# An antibody Fv against a death-on-curing toxin

The target is a death-on-curing family toxin from a type II toxin-antitoxin system of Marinihelvus fidelis.

Target sequence: MRNRAVFYWLDKPEILAQQRLLIDIYGGAHGVLNEGALDSTLARPVNLNAYEGVDDPCRLAACYGYGFAKNHCFVDGNKRVALVTMDVFLGLHDLDLCASEPEAVAIILALCTDDLNEDELARWLRLNTRPLD

The binder is an antibody Fv with a heavy chain (HC) and a light chain (LC), each numbered sequentially rather than by an antibody convention.

Starting design: VH: QVQLVQSGAEVKKPGSSVKVSCKASGYTFTSYKMNWVRQAPGQGLEWMGWIRPKYGLTYYNPKFKGRVTITADKSTSTAYMELSSLRSEDTAVYYCARLSITRDKNYWGQGTTVTVSS VL: DIVMTQSPDSLAVSLGERATINCRSSQSLLTISGISFLEWYQQKPGQPPKLLIYKASTRASGVPDRFSGSGSGTDFTLTISSLQAEDVAVYYCFHQNLIPATFGGGTKVEIK

The predicted pose of the binder on its target:
């Protein structure tokens, strides 16, 4: 049996605290718009790893980013939660998202307008991620 | 060799403010959170907050609400913690720390003693 | 906020004897990854804290094997299997994966 990477998954309390913090800084309304969407968004990367064997941290980060950008989990702040969540997940796995903030924001906006898909997001993450020191 | 070098000891009067610096070297400053922790004489450790320098995103312990401001200067790889409206209870050693969750690579500054006395 | 409660506040143990320190969190630190993100620190006078244990039971590099962490969820234990003179210190539990991060109140360990 081949060794598999251990993944550190993001839990609901952490994400809720992040949305609250981002709203406090950037404005908008606090709160969850769709609890079911939040639960499914958090579960999908876990399921990709467990049932489809996805071991690429960038592909799993893209799964989080796509879900938070598209699934309308929160009243506000979904795009910023998407970006920060990808960065946090990658950091837990010793990877640094090193793109400029304007470029990263532009990529998240492209997801929201359907000009970028989830696989293309994963590719962009691979090109803009480096090992942490 | 990661290093966190803090500014020197300060003596302050009640009601004033203090700003402690933490110069980071030996790693990519923007890739990691910087935490601030204090310890009053004979007392326990108290987490004050952190900054994510990449985004300027901060989080503060609610106990310090309104009195603590954490900032970072990416060009100098330096984090700052400012505590306002000082009281005698704020007499403590203040540490900056880069703390990992999934690894054992933790780094602490040497500490900065702040004494608040009239 | 998560409250971290340590017991006892102080502990006197004879050299070579077992020291046991408990930490309870007011909310579960267990994640869906099956990992409890709980850390133990040792602090000696005049020094910054030193990481002993992370992820509840993983020893940090260079930490002697007489130090062990156990527990999951809300209840955690640091054990020093055979106390040495250099283990006289204050020990803290800590969590940081959830916001805000918080320390326990500390446990002072002394030689009896």
């Amino acid at each position: 049996m081949r060794n598999r990477a251990v993944f550190y998954w993001l839990d609901k309390p952490e994400i809720l605290a992040q949305q609250r913090l981002l709203i406090d800084i950037y404005g908008g309304a606090h709160g969850v718009l769709n609890e079911g969407a939040l639960d499914s968004t958090l579960a999908r990367p876990v399921n990709l790893n467990a049932y489809e064997g996805v071991d690429d941290p960038c592909r799993l980060a893209a799964c989080y980013g796509y879900g938070f950008a598209k699934n309308h989990c929160f009243v506000d702040g979904n795009k910023r939660v998407a970006l920060v969540t990808m960065d946090v997940f990658l950091g837990l796995h010793d990877l640094d998202l090193c793109a400029s903030e304007p470029e990263a924001v532009a990529i998240i906006l492209a997801l929201c307008t359907d000009d970028l898909n989830e696989d293309e997001l994963a590719r962009w993450l691979r090109l803009n991620t480096r090992p942490l020191d | 060799q990661v290093q966190l070098v803090q500014s020197g000891a300060e003596v302050k009067k009640p009601g004033s403010s203090v700003k402690v610096s933490c110069k980071a070297s030996g790693y990519t400053f923007t890739s990691y959170k910087m935490n601030w922790v204090r310890q009053a004489p004979g007392q326990g450790l108290e987490w004050m907050g952190w900054i994510r320098p990449k985004y300027g995103l901060t989080y503060y312990n609610p106990k310090f609400k309104g009195r603590v401001t954490i900032t970072a200067d990416k060009s100098t790889s330096t984090a700052y913690m400012e505590l306002s409206s000082l009281r005698s209870e704020d007499t403590a050693v203040y540490y900056c720390a880069r703390l990992s969750i999934t690894r054992d690579k933790n780094y602490w500054g040497q500490g900065t003693t702040v004494t608040v006395s009239s | 906020d998560i409250v971290m409660t340590q017991s006892p506040d102080s502990l006197a143990v004879s050299l070579g004897e077992r020291a046991t320190i408990n930490c309870r969190s007011s909310q579960s630190l267990l994640t869906i990854s099956g990992i409890s993100f709980l850390e133990w620190y040792q602090q000696k006078p005049g020094q910054p804290p030193k990481l002993l244990i992370y992820k509840a039971s993983t020893r940090a590099s260079g930490v002697p094997d007489r130090f062990s962490g156990s527990g999951s969820g809300t209840d955690f234990t640091l054990t020093i299997s055979s106390l040495q003179a250099e283990d006289v210190a204050v020990y803290y539990c800590f969590h940081q994966n959830l916001i805000p991060a918080t320390f326990g109140g500390g446990t002072k360990v002394e030689i009896k």

The site spans the toxin's N-terminal loop around Tyr8 and Trp9, a helix carrying Leu21, Leu22 and Ile25, and another carrying Asp87, Val88 and Leu92. It continues past Asp94 and Asp96 to the tail residues Leu132 and Asp133.

All structures and binding outcomes here come from prediction, and none has been measured. Each variant is built on the reference, meaning the best design so far, and compared with it.

## HC Tyr59Phe

HC Tyr59Phe, in CDR-H2, is predicted to weaken binding severely. The tyrosine rests against target Leu21, whereas the variant cannot be placed reliably on the toxin. Phenylalanine keeps the ring and lacks only the hydroxyl, which has no identified hydrogen bond to the target, so the contacts leave this loss unexplained. Tyr59 stays.

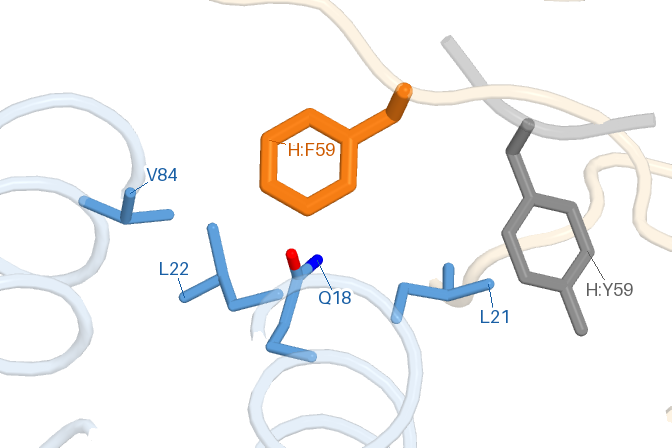
HC Tyr59Phe is shown near target Gln18, Leu21, Leu22 and Val84, with the old side chain gray, the new one orange and target residues blue. Dashes in these pictures mark polar contacts in a single prediction; a bond that most other predictions lack is treated as absent in the text.

## LC Lys55Gly

The CDR-L2 change LC Lys55Gly scores far below the reference. Lysine lies against target Tyr8 and hydrogen-bonds to it. Glycine has no side chain for either job and also loosens the backbone, which may be why no dependable binding mode emerges. The lysine is kept.

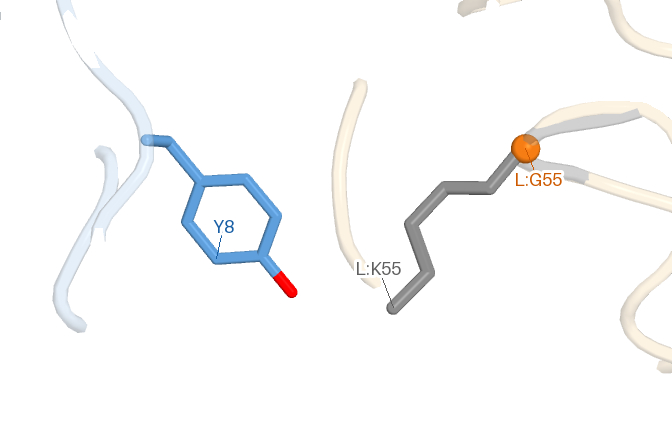
LC Lys55Gly is shown beside target Tyr8, with the variant laid onto the earlier design's pose.

## HC Arg52Trp

HC Arg52Trp, in CDR-H2, is predicted to improve binding. The arginine only grazes target Asp87 and Val88, while tryptophan settles against both. A broad, rigid ring probably covers this partly nonpolar helix surface better than a flexible charged chain does. Nearby, HC Tyr55 trades contact with target Glu101 for Val84, and farther off HC Tyr27 reaches target Asp133. This variant becomes the reference.

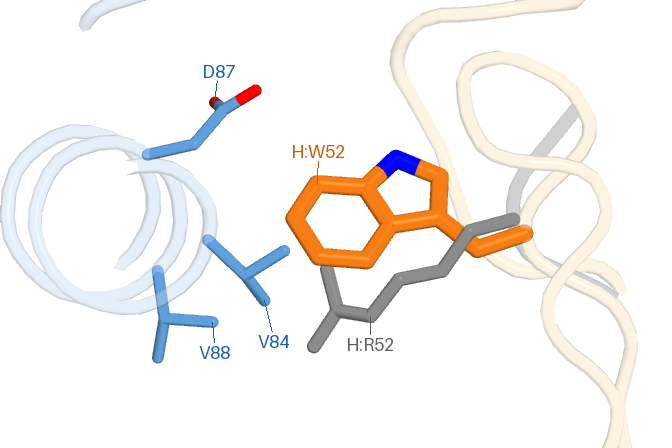
HC Arg52Trp is shown with target Val84, Asp87 and Val88.

## LC Ile99Met

In CDR-L3, LC Ile99Met is predicted to stabilize the complex. Although the isoleucine touches target Ala17 in the starting design, it has no persistent target contact in the current reference, and neither does the methionine. Direct contacts therefore do not account for the gain. Met99 is carried forward.

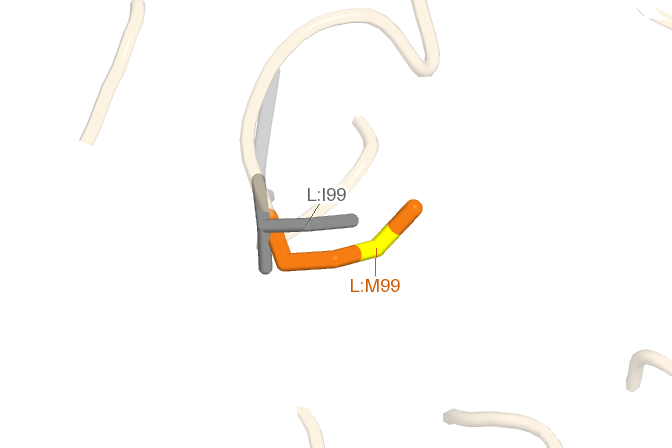
LC Ile99Met is shown with no target residue close enough to draw.

## HC Thr28His and Tyr32Asn, LC Thr31Arg and Ser33Trp

Together, HC Thr28His, HC Tyr32Asn, LC Thr31Arg and LC Ser33Trp score about level with the reference. In CDR-H1, His28 keeps threonine's hydrogen bonds to target Arg130 and Asp133 and adds packing, but Asn32 only brushes the tail that tyrosine covers and hydrogen-bonds to.

In CDR-L1, Arg31 turns a glancing contact into salt bridges with target Asp11 and Glu14. Trp33 leans on target Tyr8 and Trp9, giving up serine's hydrogen bonds to the backbone of Phe7 and Trp9. Gains and losses may cancel, and none of these changes is kept.

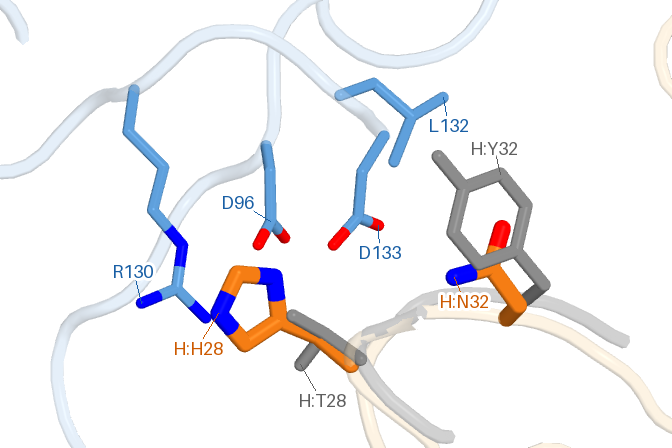
HC Thr28His and Tyr32Asn are shown with target Asp96, Arg130, Leu132 and Asp133.

## HC Ser31Lys, Trp52Arg and Leu57Glu, LC Leu30Ser

Combining HC Ser31Lys, Trp52Arg and Leu57Glu with LC Leu30Ser is predicted to impair binding greatly. No reliable complex is found. In the reference, HC Ser31 hydrogen-bonds to target Asp96, Trp52 covers Asp87 and Val88, and Leu57 nestles against Leu22 and Ile25, while LC Leu30 has no lasting target contact.

Restoring arginine undoes an earlier gain, and glutamate would put a charge against a hydrophobic patch. Both are plausible costs, but the blame cannot be divided. The reference stands.

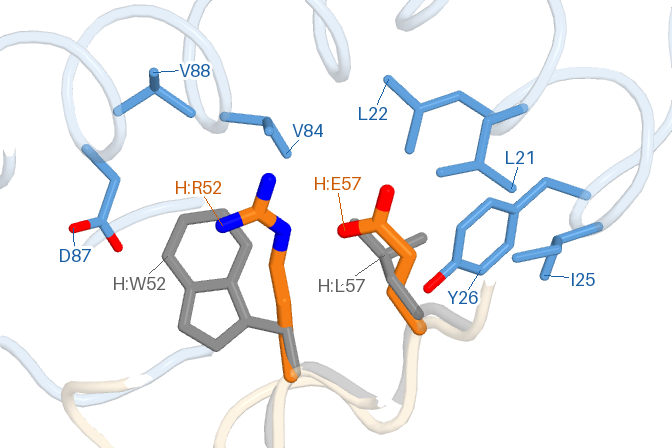
HC Leu57Glu and Trp52Arg are laid onto the earlier design's pose near target Leu21, Leu22, Ile25, Tyr26, Val84, Asp87 and Val88.

## HC Ser31Leu, Thr102Ile and Arg103Tyr, LC Ser33Thr

The variant with HC Ser31Leu, Thr102Ile and Arg103Tyr plus LC Ser33Thr scores far below the reference. It has no trustworthy placement on the toxin.

The new HC side chains cannot reproduce Ser31's hydrogen bond to target Asp96, Thr102's to the Leu92 backbone, or Arg103's salt bridge with Asp94. LC Thr33 keeps a hydroxyl but adds a branch where serine meets the target backbone. Lost polar pairing is a reasonable suspect, though no single change is isolated. All are discarded.

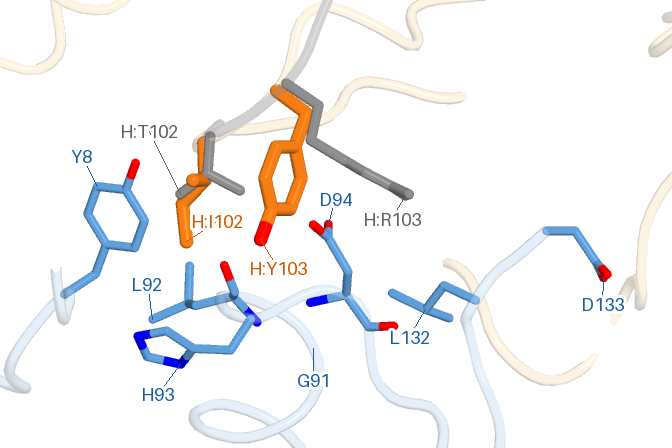
HC Thr102Ile and Arg103Tyr are laid onto the earlier design's pose near target Tyr8, Gly91, Leu92, His93, Asp94, Leu132 and Asp133.

## HC Thr30Val

HC Thr30Val, in CDR-H1, leaves predicted binding essentially unchanged. Neither of these similarly shaped residues holds a contact with the target, so the hydroxyl seems to matter little. Elsewhere, HC Arg103 loses touch with target Leu132. The reference keeps threonine.

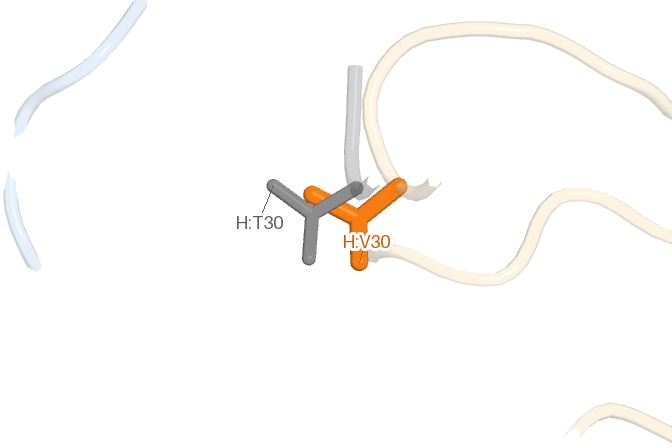
HC Thr30Val is shown with no target residue near enough to draw.

## HC Ser31Asp

On its own, HC Ser31Asp is predicted to destabilize the complex sharply. Serine in this CDR-H1 position hydrogen-bonds to target Asp96, while the aspartate variant finds no convincing fit. Facing carboxylates would be expected to repel. The variants containing lysine or leucine here also fare badly, albeit with other changes, so the position may need a small, neutral hydrogen-bond donor. Serine remains.

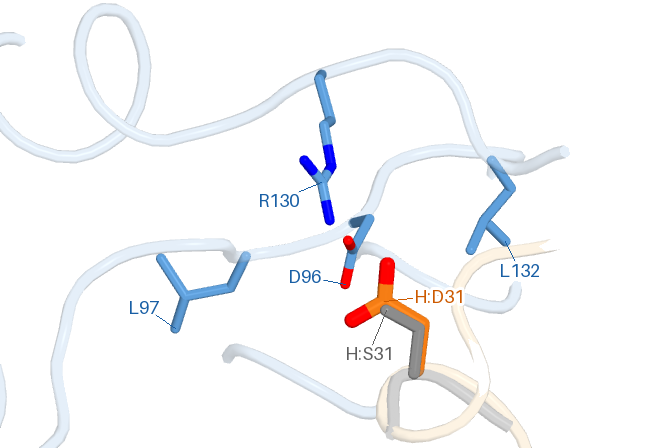
HC Ser31Asp is laid onto the earlier design's pose beside target Asp96, Leu97, Arg130 and Leu132.

## HC Thr30Val, LC Ile32Leu, Leu98Val and Pro100Met

HC Thr30Val joined by LC Ile32Leu, Leu98Val and Pro100Met is predicted to strengthen binding. The clearest difference is in CDR-L3, where Leu98 only skims target Pro13. Val98 instead tucks against target Leu10, Glu14, Val88 and Leu92, and its backbone hydrogen-bonds to Glu14. LC Leu32 keeps contact with target Trp9 but loses Asp11. HC position 30 and LC position 100 have no sustained target contact before or after.

Elsewhere, LC Asn97 meets target Glu14, HC Ile101 meets Leu92, and HC Arg98 gains a salt bridge with Asp133. HC Tyr27 and the Thr28 backbone lose contacts with Asp133, and HC Trp50 leaves Leu21.

A shorter side chain and the removal of proline may let CDR-L3 seat more closely, but the credit belongs to the group. All four changes enter the reference.

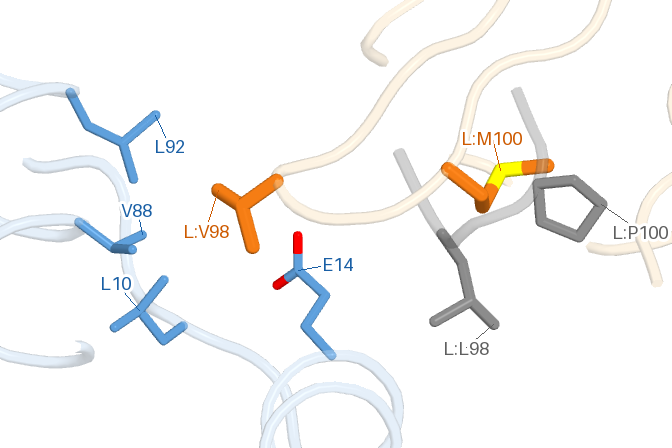
LC Leu98Val and Pro100Met are shown with target Leu10, Glu14, Val88 and Leu92, with the old binder laid onto the new pose.

## HC Thr102Val

The CDR-H3 change HC Thr102Val scores much like the reference. Valine preserves threonine's fit against target Tyr8 and Leu92 but loses the hydrogen bond to the Leu92 backbone, and HC Arg103 packs less against target Asp94. Shape appears to count for more than the hydroxyl here. Threonine is retained.

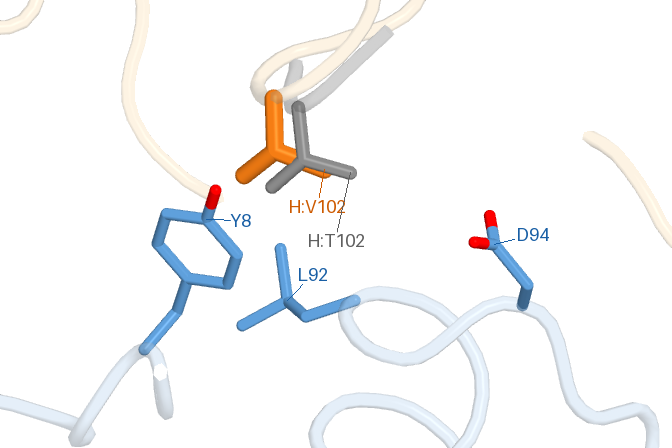
HC Thr102Val is shown with target Tyr8, Leu92 and Asp94.

## HC Tyr32Trp

HC Tyr32Trp makes no clear difference to predicted binding. Like tyrosine, tryptophan lies on target Leu132 and hydrogen-bonds to the Asp133 backbone, and its larger ring also covers Asp133. HC Arg98 exchanges its salt bridge to that residue for a hydrogen bond to its backbone. The extra surface brings no evident benefit, and Tyr32 stays.

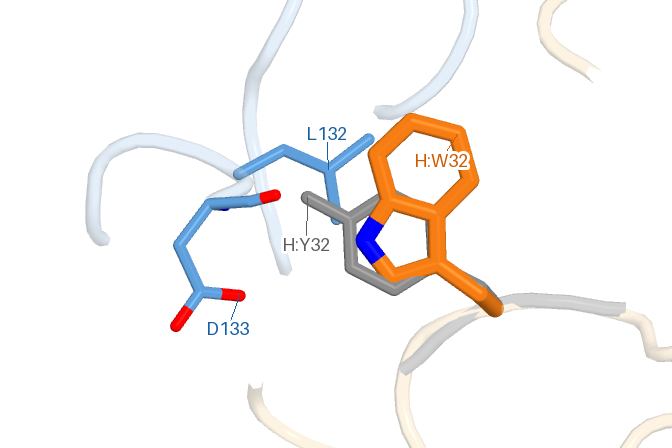
HC Tyr32Trp is shown with target Leu132 and Asp133.

## HC Tyr55Met

With HC Tyr55Met in CDR-H2, the design scores about the same. Tyrosine contacts target Leu83, Asp87 and Glu101 and hydrogen-bonds to Asp87, whereas methionine rests on Val84. At target Asp133, a hydrogen bond from the HC Thr28 backbone appears and the HC Arg98 salt bridge disappears. A different nonpolar contact seems an adequate substitute, but the change is not adopted.

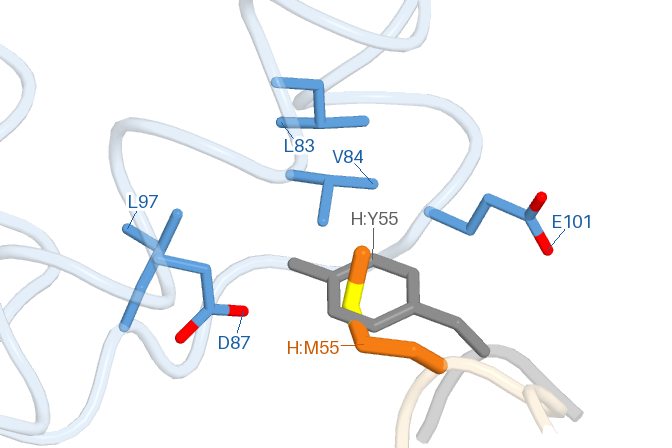
HC Tyr55Met is shown with target Leu83, Val84, Asp87, Leu97 and Glu101.

## HC Tyr27His

Predicted binding holds steady with HC Tyr27His. Either ring in this CDR-H1 position makes only marginal contact with target Asp133, so there is probably little to gain or lose. The reference is unchanged.

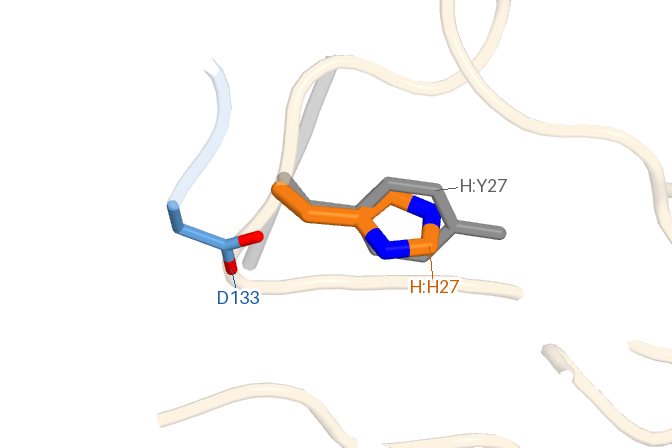
HC Tyr27His is shown with target Asp133.

## HC Tyr32Pro

HC Tyr32Pro scores on a par with the reference. Proline gives up tyrosine's contact with target Leu132 and its hydrogen bond to the Asp133 backbone. HC Arg98 and Arg103 lose their salt bridges, and HC Leu57 leaves target Val84. Meanwhile HC Tyr27 and Thr28 engage Asp133, suggesting that the tail can be held in several ways. Proline is not carried forward.

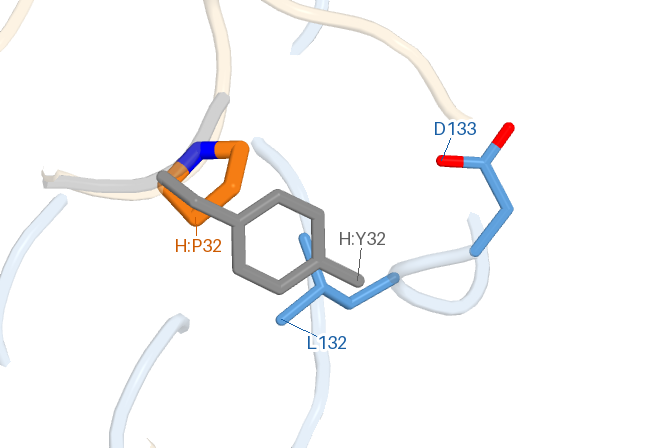
HC Tyr32Pro is shown with target Leu132 and Asp133.

## The resulting design

The best design carries HC Thr30Val and Arg52Trp with LC Ile32Leu, Leu98Val, Ile99Met and Pro100Met. It scores far above the starting design, and its interface is predicted with confidence. LC Met99 now lies along target Glu14, Ala17, Gln18 and Leu21.

Final design: VH: QVQLVQSGAEVKKPGSSVKVSCKASGYTFVSYKMNWVRQAPGQGLEWMGWIWPKYGLTYYNPKFKGRVTITADKSTSTAYMELSSLRSEDTAVYYCARLSITRDKNYWGQGTTVTVSS VL: DIVMTQSPDSLAVSLGERATINCRSSQSLLTLSGISFLEWYQQKPGQPPKLLIYKASTRASGVPDRFSGSGSGTDFTLTISSLQAEDVAVYYCFHQNVMMATFGGGTKVEIK

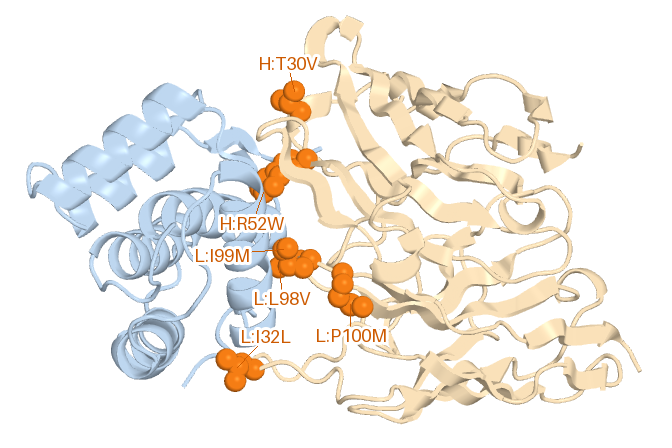
The whole final complex is shown with the target pale blue, the binder pale orange and side chains that differ from the start as orange spheres.

## What this target wants from a binder

The predictions favor nonpolar cover for the toxin's helices. That means tryptophan at HC 52 over target Asp87 and Val88, tyrosine at HC 59 on Leu21, and methionine at LC 99. Leucine at HC 57 and valine at LC 98 also fit hydrophobic patches, though neither is tested alone.

They also favor specific polar partners: serine at HC 31 for target Asp96 and lysine at LC 55 for Tyr8. HC Lys54, never varied, forms salt bridges with target Asp87 and Asp96. HC positions 27, 30, 32, 55 and 102 tolerate the single substitutions tried.

The changes the predictions most clearly warn against are placing an acid opposite target Asp96, stripping the side chain from LC 55, and removing the hydroxyl of HC Tyr59.